Biochemist: The target is an OsmC family protein from a Candidatus Bathyarchaeota archaeon: MKKTGPASYHAETPSGTVTFGGGSPSPMDTVAASLGACLAISISKTLGVMRQKLDDIEIRLSFERKEEEPKIFEYFNIHLILRGEALSPAKVEKALHMSEESICPVSVILGLSGAQMRTTFAIENKTVS

The starting nanobody, numbered sequentially: QVQLVESGGGLVQAGGSLRLSCAASGSKYTPNVYGWYRQAPGKQRDFLAVIFINGGSDYADSVKGRFTISRDNAKNTAYLQMNSLKVEDTAVYYCAALEFGYGFNEYWGQGTQVTVSS

Modelled complex:
Amino acid sequence: MKKTGPASYHAETPSGTVTFGGGSPSPMDTVAASLGACLAISISKTLGVMRQKLDDIEIRLSFERKEEEPKIFEYFNIHLILRGEALSPAKVEKALHMSEESICPVSVILGLSGAQMRTTFAIENKTVS
Amino acid sequence: QVQLVESGGGLVQAGGSLRLSCAASGSKYTPNVYGWYRQAPGKQRDFLAVIFINGGSDYADSVKGRFTISRDNAKNTAYLQMNSLKVEDTAVYYCAALEFGYGFNEYWGQGTQVTVSS
């Protein structure tokens, strides 16, 4: 981690650079974004294994922190929008459930810390003309 | 790196049973997901079954009730028990695995032939 300006930090990772502060996301925002990304990847890969044709996944995420210092995460509100062709709600629900509880390591880590996940989804299947 | 090797295929009479194995090697990590698929000549590769690291599973409707997927995490091996085999089950059977270690990788085996005779 290197400081790159007033309250601004720059981290190099094996796969790229991450910037914090100075108008960029906070560290807590970045942890939350990492949860969203991990879920998106694990759900997308799992649906692919189940032969569900997913074209796009959008995640809308918010969180609340505990009042007690150091104010770790209390819960996450996670809403997924899945866009594809003939996506099955049952298979999406299965993929989401398995990803959140077992497959996504970020979700497992945050769950072990005591944070609660409040997850919902919507499917936007393509219209057949 | 990670290699999947299917085994247990062969010739079986209709109504018979076979158990396929999929051994994963070359990884420090237990695969998070195993899947079984098959491909008959001239056909697309069909999904059959999936099993997750915690033991949850799901099946294609065409094989529900006849096929059972399982896994042994200590051996890094997945299994497909195939009962009440039909001539229509004749295909090359493939195993796939998802590993959510570094890189979120997907691996495929080379396949094993299953032939069901009438």

Structural biologist: None of these binders has been made or tested; structures and binding effects alike are predictions.

Biochemist: Binder V50, in CDR2, rests against target V49. How does V50→M look for binding?

Structural biologist: Poor; predicted binding deteriorates, and no reliable pose emerges. Methionine may be too long for this spot.

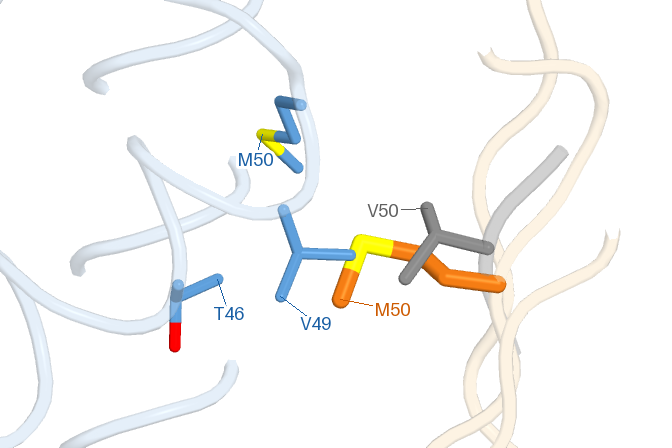
V50→M with target T46, V49 and M50; old side chains are gray, new ones orange and target residues blue. Dashes in these pictures mark polar contacts in a single prediction; the text goes by what most predictions agree on, which may be fewer bonds.

Biochemist: Y102, in CDR3, grazes target P14. Does Y102→R make the binder stick better?

Structural biologist: No, predicted binding stays roughly level. Arginine packs against P14, but that contact seems peripheral.

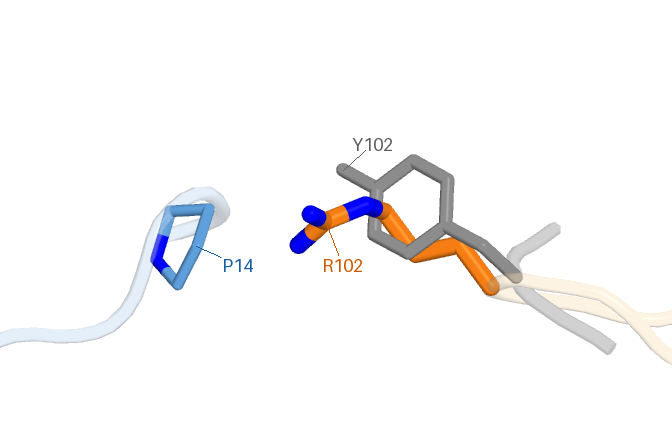
Y102→R with target P14.

Biochemist: In CDR2, F52 nestles among target T46, K94, M98 and I103, while Y59 brushes K91. What's the verdict on F52→Y/Y59→H?

Structural biologist: Unfavourable, with weaker predicted binding and no dependable pose. A hydroxyl might suit F52's largely nonpolar surroundings poorly, though either substitution could be responsible.

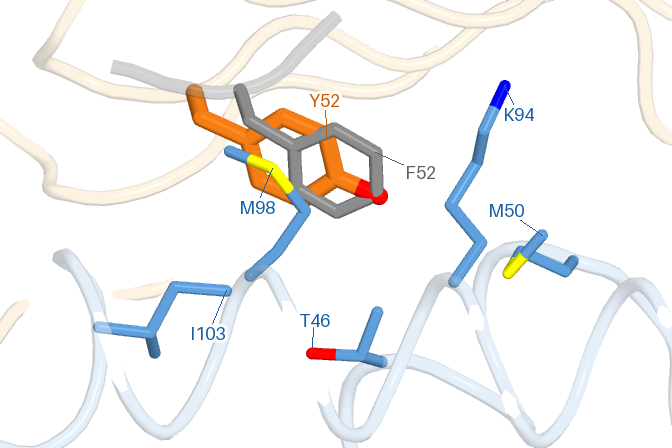
F52→Y with target T46, M50, K94, M98 and I103.

Biochemist: F52→L/F100→M replaces that same ring and a CDR3 ring lying against target S42, K45 and I103. True or false: it binds less tightly than the incumbent.

Structural biologist: True, by prediction, and the pose becomes uncertain. Losing both rings may cost too much packing.

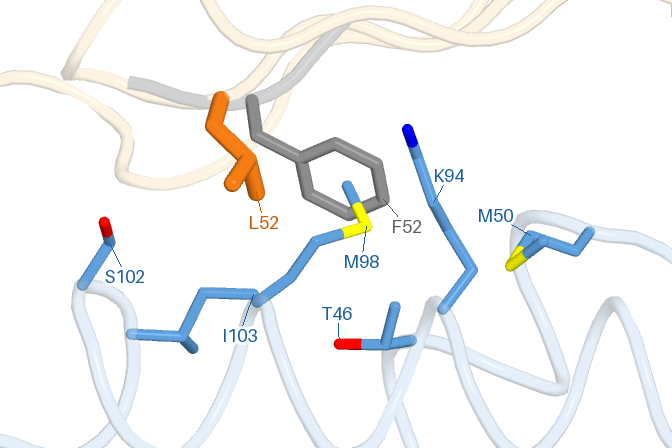
F52→L with target T46, M50, K94, M98, S102 and I103.

Biochemist: Rate N54→D/F100→H. N54, in CDR2, touches target S102, and F100 sits as before.

Structural biologist: Neutral, the model suggests. D54 forms a salt bridge with target K94 and contacts M98, while H100 only skims S102 and I103. Binder N32 gains a hydrogen bond to S102, and binder F104 reaches I103 and P105. Gains and losses may cancel.

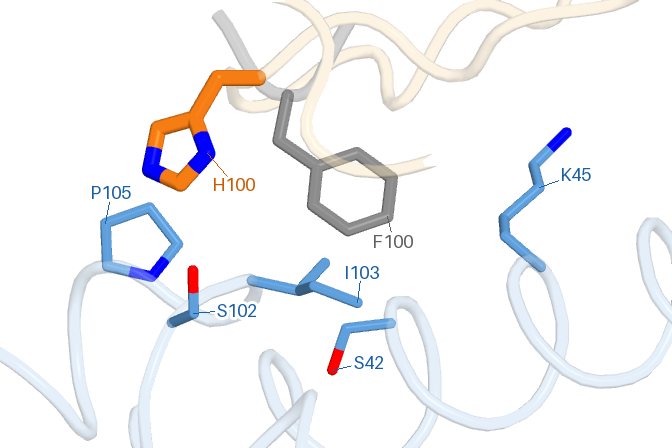
F100→H with target S42, K45, S102, I103 and P105.

Biochemist: In CDR2, I53 grazes target S102, and S57's backbone hydrogen-bonds to target K94. How does I53→Y/S57→D look?

Structural biologist: Unremarkable, with predicted binding about unchanged. Y53 finds no lasting partner, and D57 keeps the backbone bond, which needs no particular side chain.

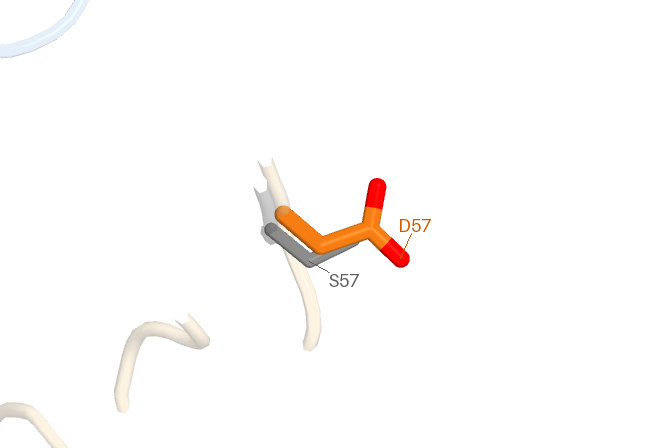
Close-up of S57→D.

Biochemist: V33, in CDR1, lightly touches target V49 and I103. Does V33→F improve binding?

Structural biologist: No, predicted binding worsens, with no trustworthy pose. The ring is probably too bulky for that gap.

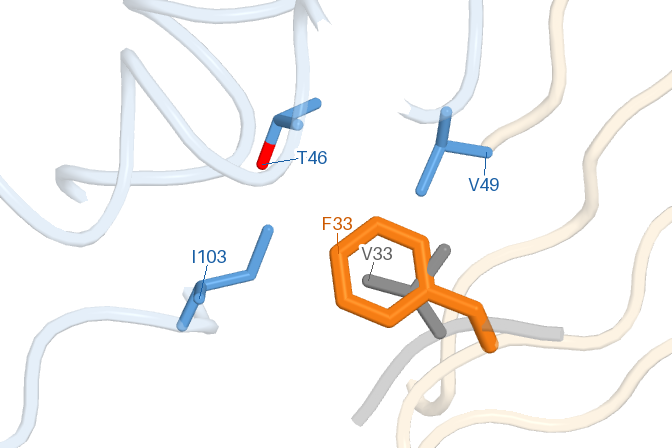
V33→F with target T46, V49 and I103.

Biochemist: G56, in CDR2, has no stable contact, and F104, in CDR3, leans on target I41. Your verdict on G56→S/F104→W?

Structural biologist: Favourable: predicted binding improves, and this becomes the incumbent. S56 hydrogen-bonds to target K94, and the broader tryptophan covers I41, S42 and K45 along a target helix. Either or both could account for the gain.

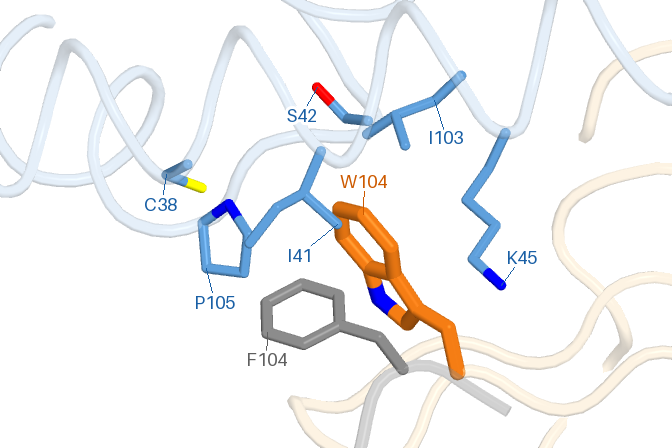
F104→W with target C38, I41, S42, K45, I103 and P105.

Biochemist: Binder Y102 now has no consistent contact. True or false: Y102→E binds less tightly than the incumbent.

Structural biologist: False; predicted binding is roughly equal. Glutamate finds no partner either. With both charges tolerated, this position appears to matter little.

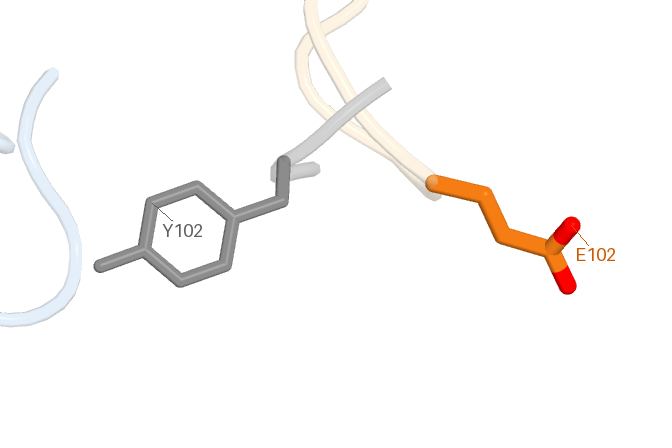
Y102→E, with the old binder laid onto the new pose.

Biochemist: Rate F52→L/S56→M. F52 still meets target T46, K94, M98 and I103, and S56 bonds to K94.

Structural biologist: Most likely neutral, by prediction, though the pose shifts. L52 retains only M98 and I103, while M56 trades the hydrogen bond for packing on target H97 and M98. Binder F47 picks up target V49 and binder D58 picks up K94, but binder V50 leaves target M50. The new packing may compensate for the missing ring.

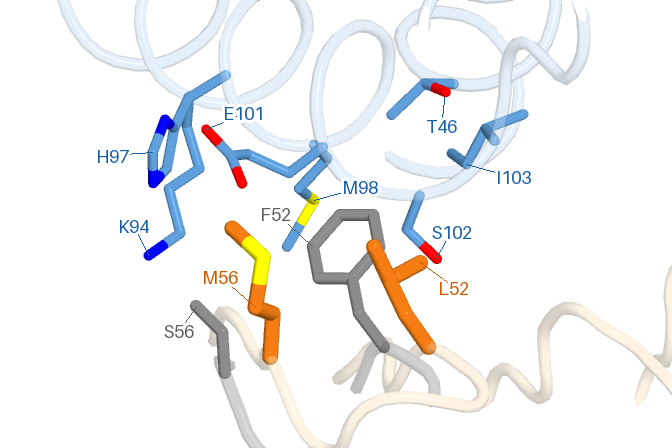
F52→L/S56→M with target T46, K94, H97, M98, E101, S102 and I103.

Biochemist: N32, in CDR1, skims target S102 and I103. How does N32→I look?

Structural biologist: Unremarkable; computed binding hardly moves. I32 settles against I103 while binder F100 loses hold of it, apparently exchanging one nonpolar contact for another.

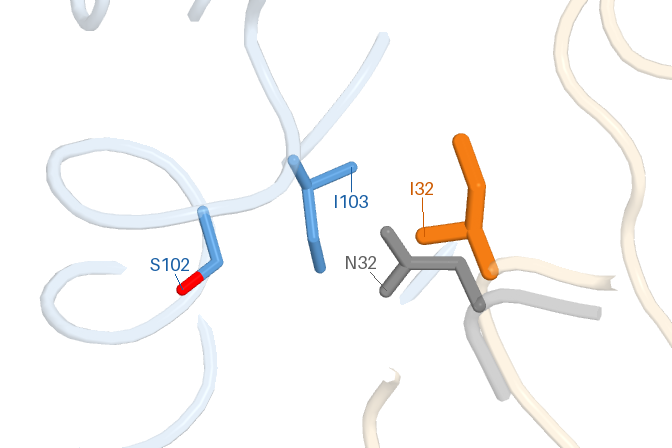
N32→I with target S102 and I103.

Biochemist: Does F52→M alone, amid target T46, K94, M98 and I103, make the binder stick better?

Structural biologist: No, predicted binding is far worse, with no credible pose. This isolates position 52, and suggests that a flexible nonpolar chain cannot reproduce the ring's broad, rigid packing.

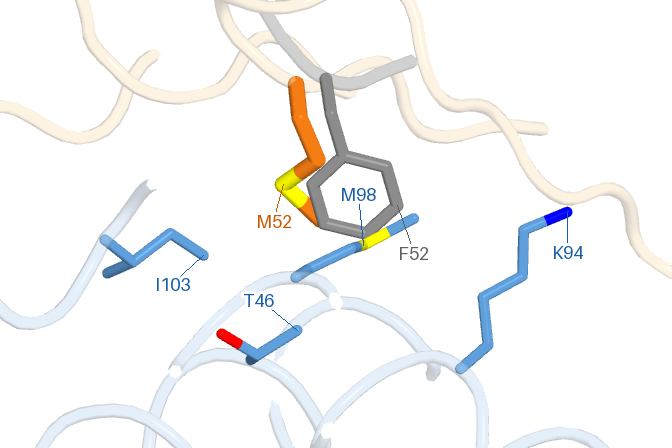
F52→M with target T46, K94, M98 and I103.

Biochemist: What's the verdict on F52→L/S56→Y, replacing that ring and the serine bonded to target K94?

Structural biologist: Strongly unfavourable in the prediction, and the pose is unresolved. Leucine was tolerated alongside M56, so the difference lies at position 56. Perhaps a stiff tyrosine cannot fit where methionine does.

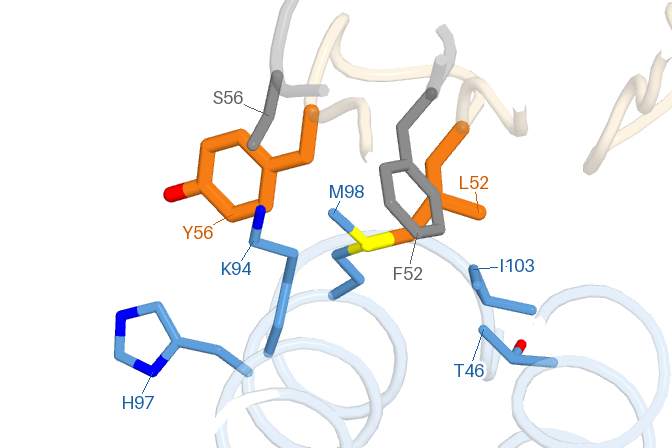
F52→L/S56→Y with target T46, K94, H97, M98 and I103.

Biochemist: Binder N54 and S57 now just brush target M98 and K94, respectively. True or false: N54→M/S57→T binds less tightly than the incumbent.

Structural biologist: True, it is predicted to bind less tightly. M54 grazes target S102, and T57 makes a backbone hydrogen bond to K94. Those contacts don't explain the decline.

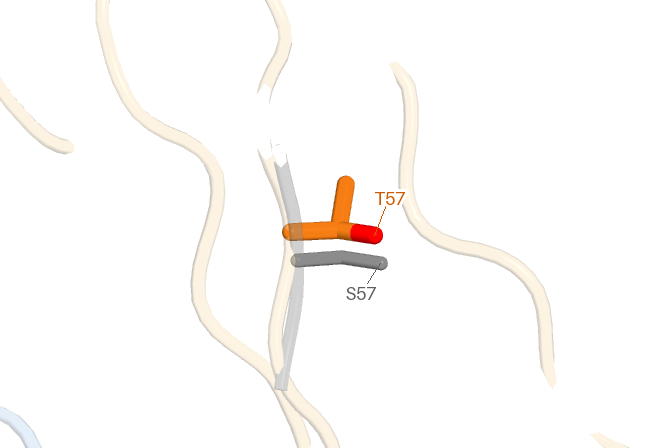
Close-up of S57→T.

Biochemist: Rate N32→V/F52→M. N32 lightly touches target S102 and I103, and F52 occupies its usual patch.

Structural biologist: Harmful, the model suggests, with no convincing pose. F52→M is damaging alone, so it is the likelier cause.

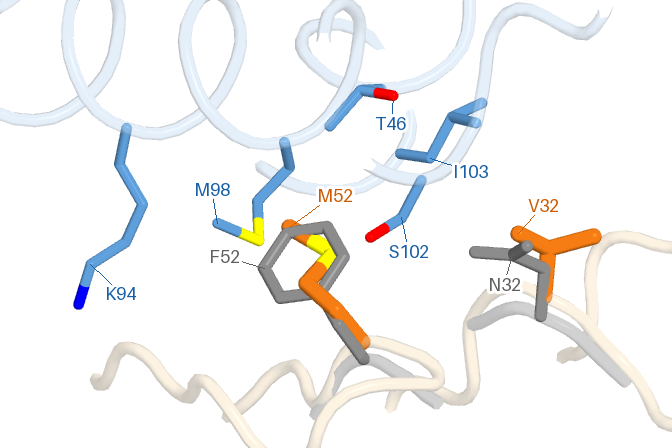
N32→V/F52→M with target T46, K94, M98, S102 and I103.

Biochemist: N54 grazes target M98, while D58, also in CDR2, contacts target M50 and forms a salt bridge with K91. How does N54→M/D58→H look?

Structural biologist: Very poor; predicted binding deteriorates sharply, leaving no reliable pose. Histidine may give up the bridge without a useful replacement, but N54→M appears in another weakened variant too, so the cause is ambiguous.

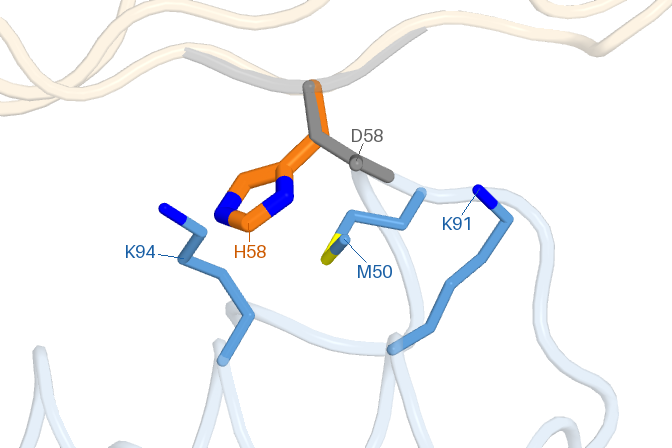
D58→H with target M50, K91 and K94, the variant laid onto the earlier design's pose.

Biochemist: Binder V33 makes only glancing contact with target V49. Does V33→I improve binding?

Structural biologist: Yes, predicted binding improves, and this is the new incumbent. I33 packs against target V49 and I103, and framework F47 also gains V49. One extra carbon seems to fill a gap that phenylalanine overfills.

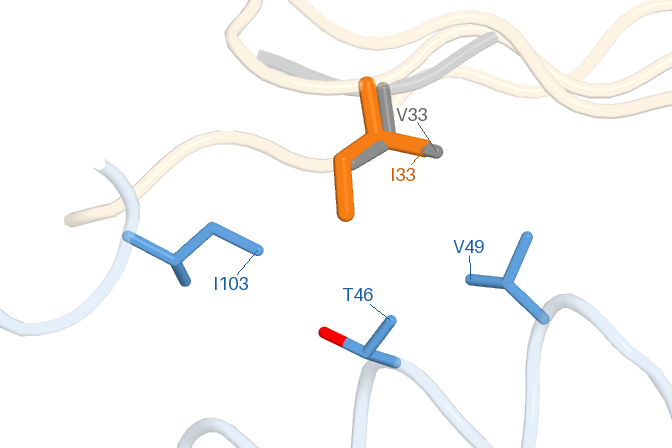
V33→I with target T46, V49 and I103.

Biochemist: Binder D58 pairs with target K91, and L98, in CDR3, rests on target V49. Your verdict on D58→M/L98→F?

Structural biologist: Very favourable: predicted binding improves greatly, so both are kept. M58 spreads across target M50, A90, K91 and K94, while F98 stays on V49. Binder F100 takes over target I41 and S42 from W104, N54 settles onto target M98, and binder Y59 loses a backbone bond to K91. Lysines have long nonpolar stems, so packing along them may outweigh an exposed salt bridge, though neither substitution is tested alone.

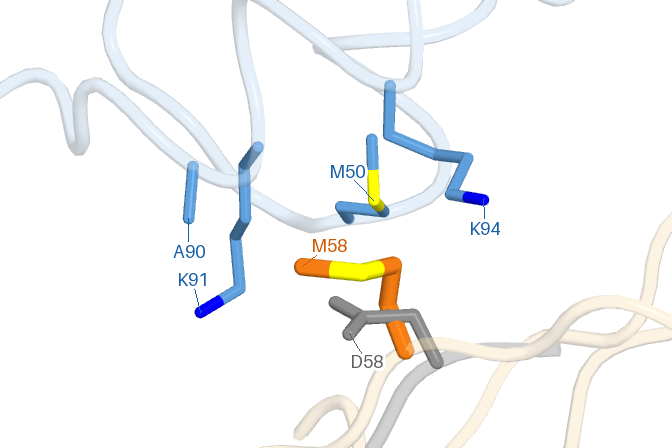
D58→M with target M50, A90, K91 and K94.

Biochemist: Which design is best overall?

Structural biologist: That one, carrying V33→I/G56→S/D58→M/L98→F/F104→W. It has a confidently modelled interface and far better predicted binding than the start.

Its sequence is: QVQLVESGGGLVQAGGSLRLSCAASGSKYTPNIYGWYRQAPGKQRDFLAVIFINGSSMYADSVKGRFTISRDNAKNTAYLQMNSLKVEDTAVYYCAAFEFGYGWNEYWGQGTQVTVSS

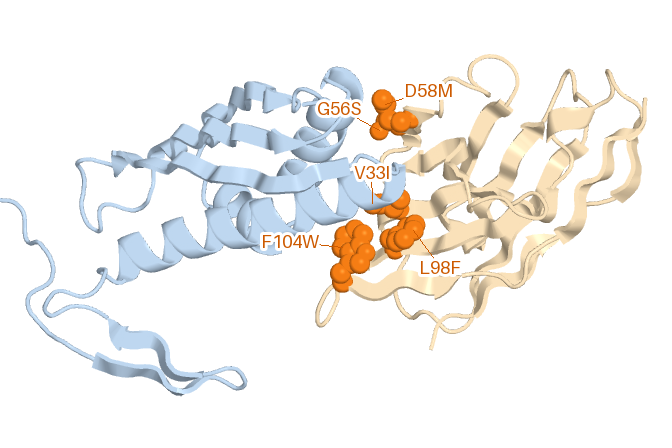
The final complex, with the target pale blue, the binder pale orange and side chains differing from the start as orange spheres.

Biochemist: So what does this target want from a binder?

Structural biologist: The predictions favor well-fitted nonpolar packing, mostly on its helices. Binder position 52 prefers phenylalanine against target T46, K94, M98 and I103. Target V49 is surrounded by binder I33, V50, F98 and W104, and its backbone hydrogen-bonds to framework Y37. Binder F100 covers target C38, I41, S42, I103 and P105, while framework F47 lies against target M50 and R51. Near target K91 and K94, the best design uses methionine at 58 for packing and serine at 56 for a hydrogen bond.

The predictions argue against oversized side chains, such as phenylalanine at 33 or methionine at 50, and against methionine at 52. Leucine at 52 holds up only alongside methionine at 56, and both variants with methionine at 54 fare worse. The substitutions tried at binder positions 53 and 102 offer no predicted gain.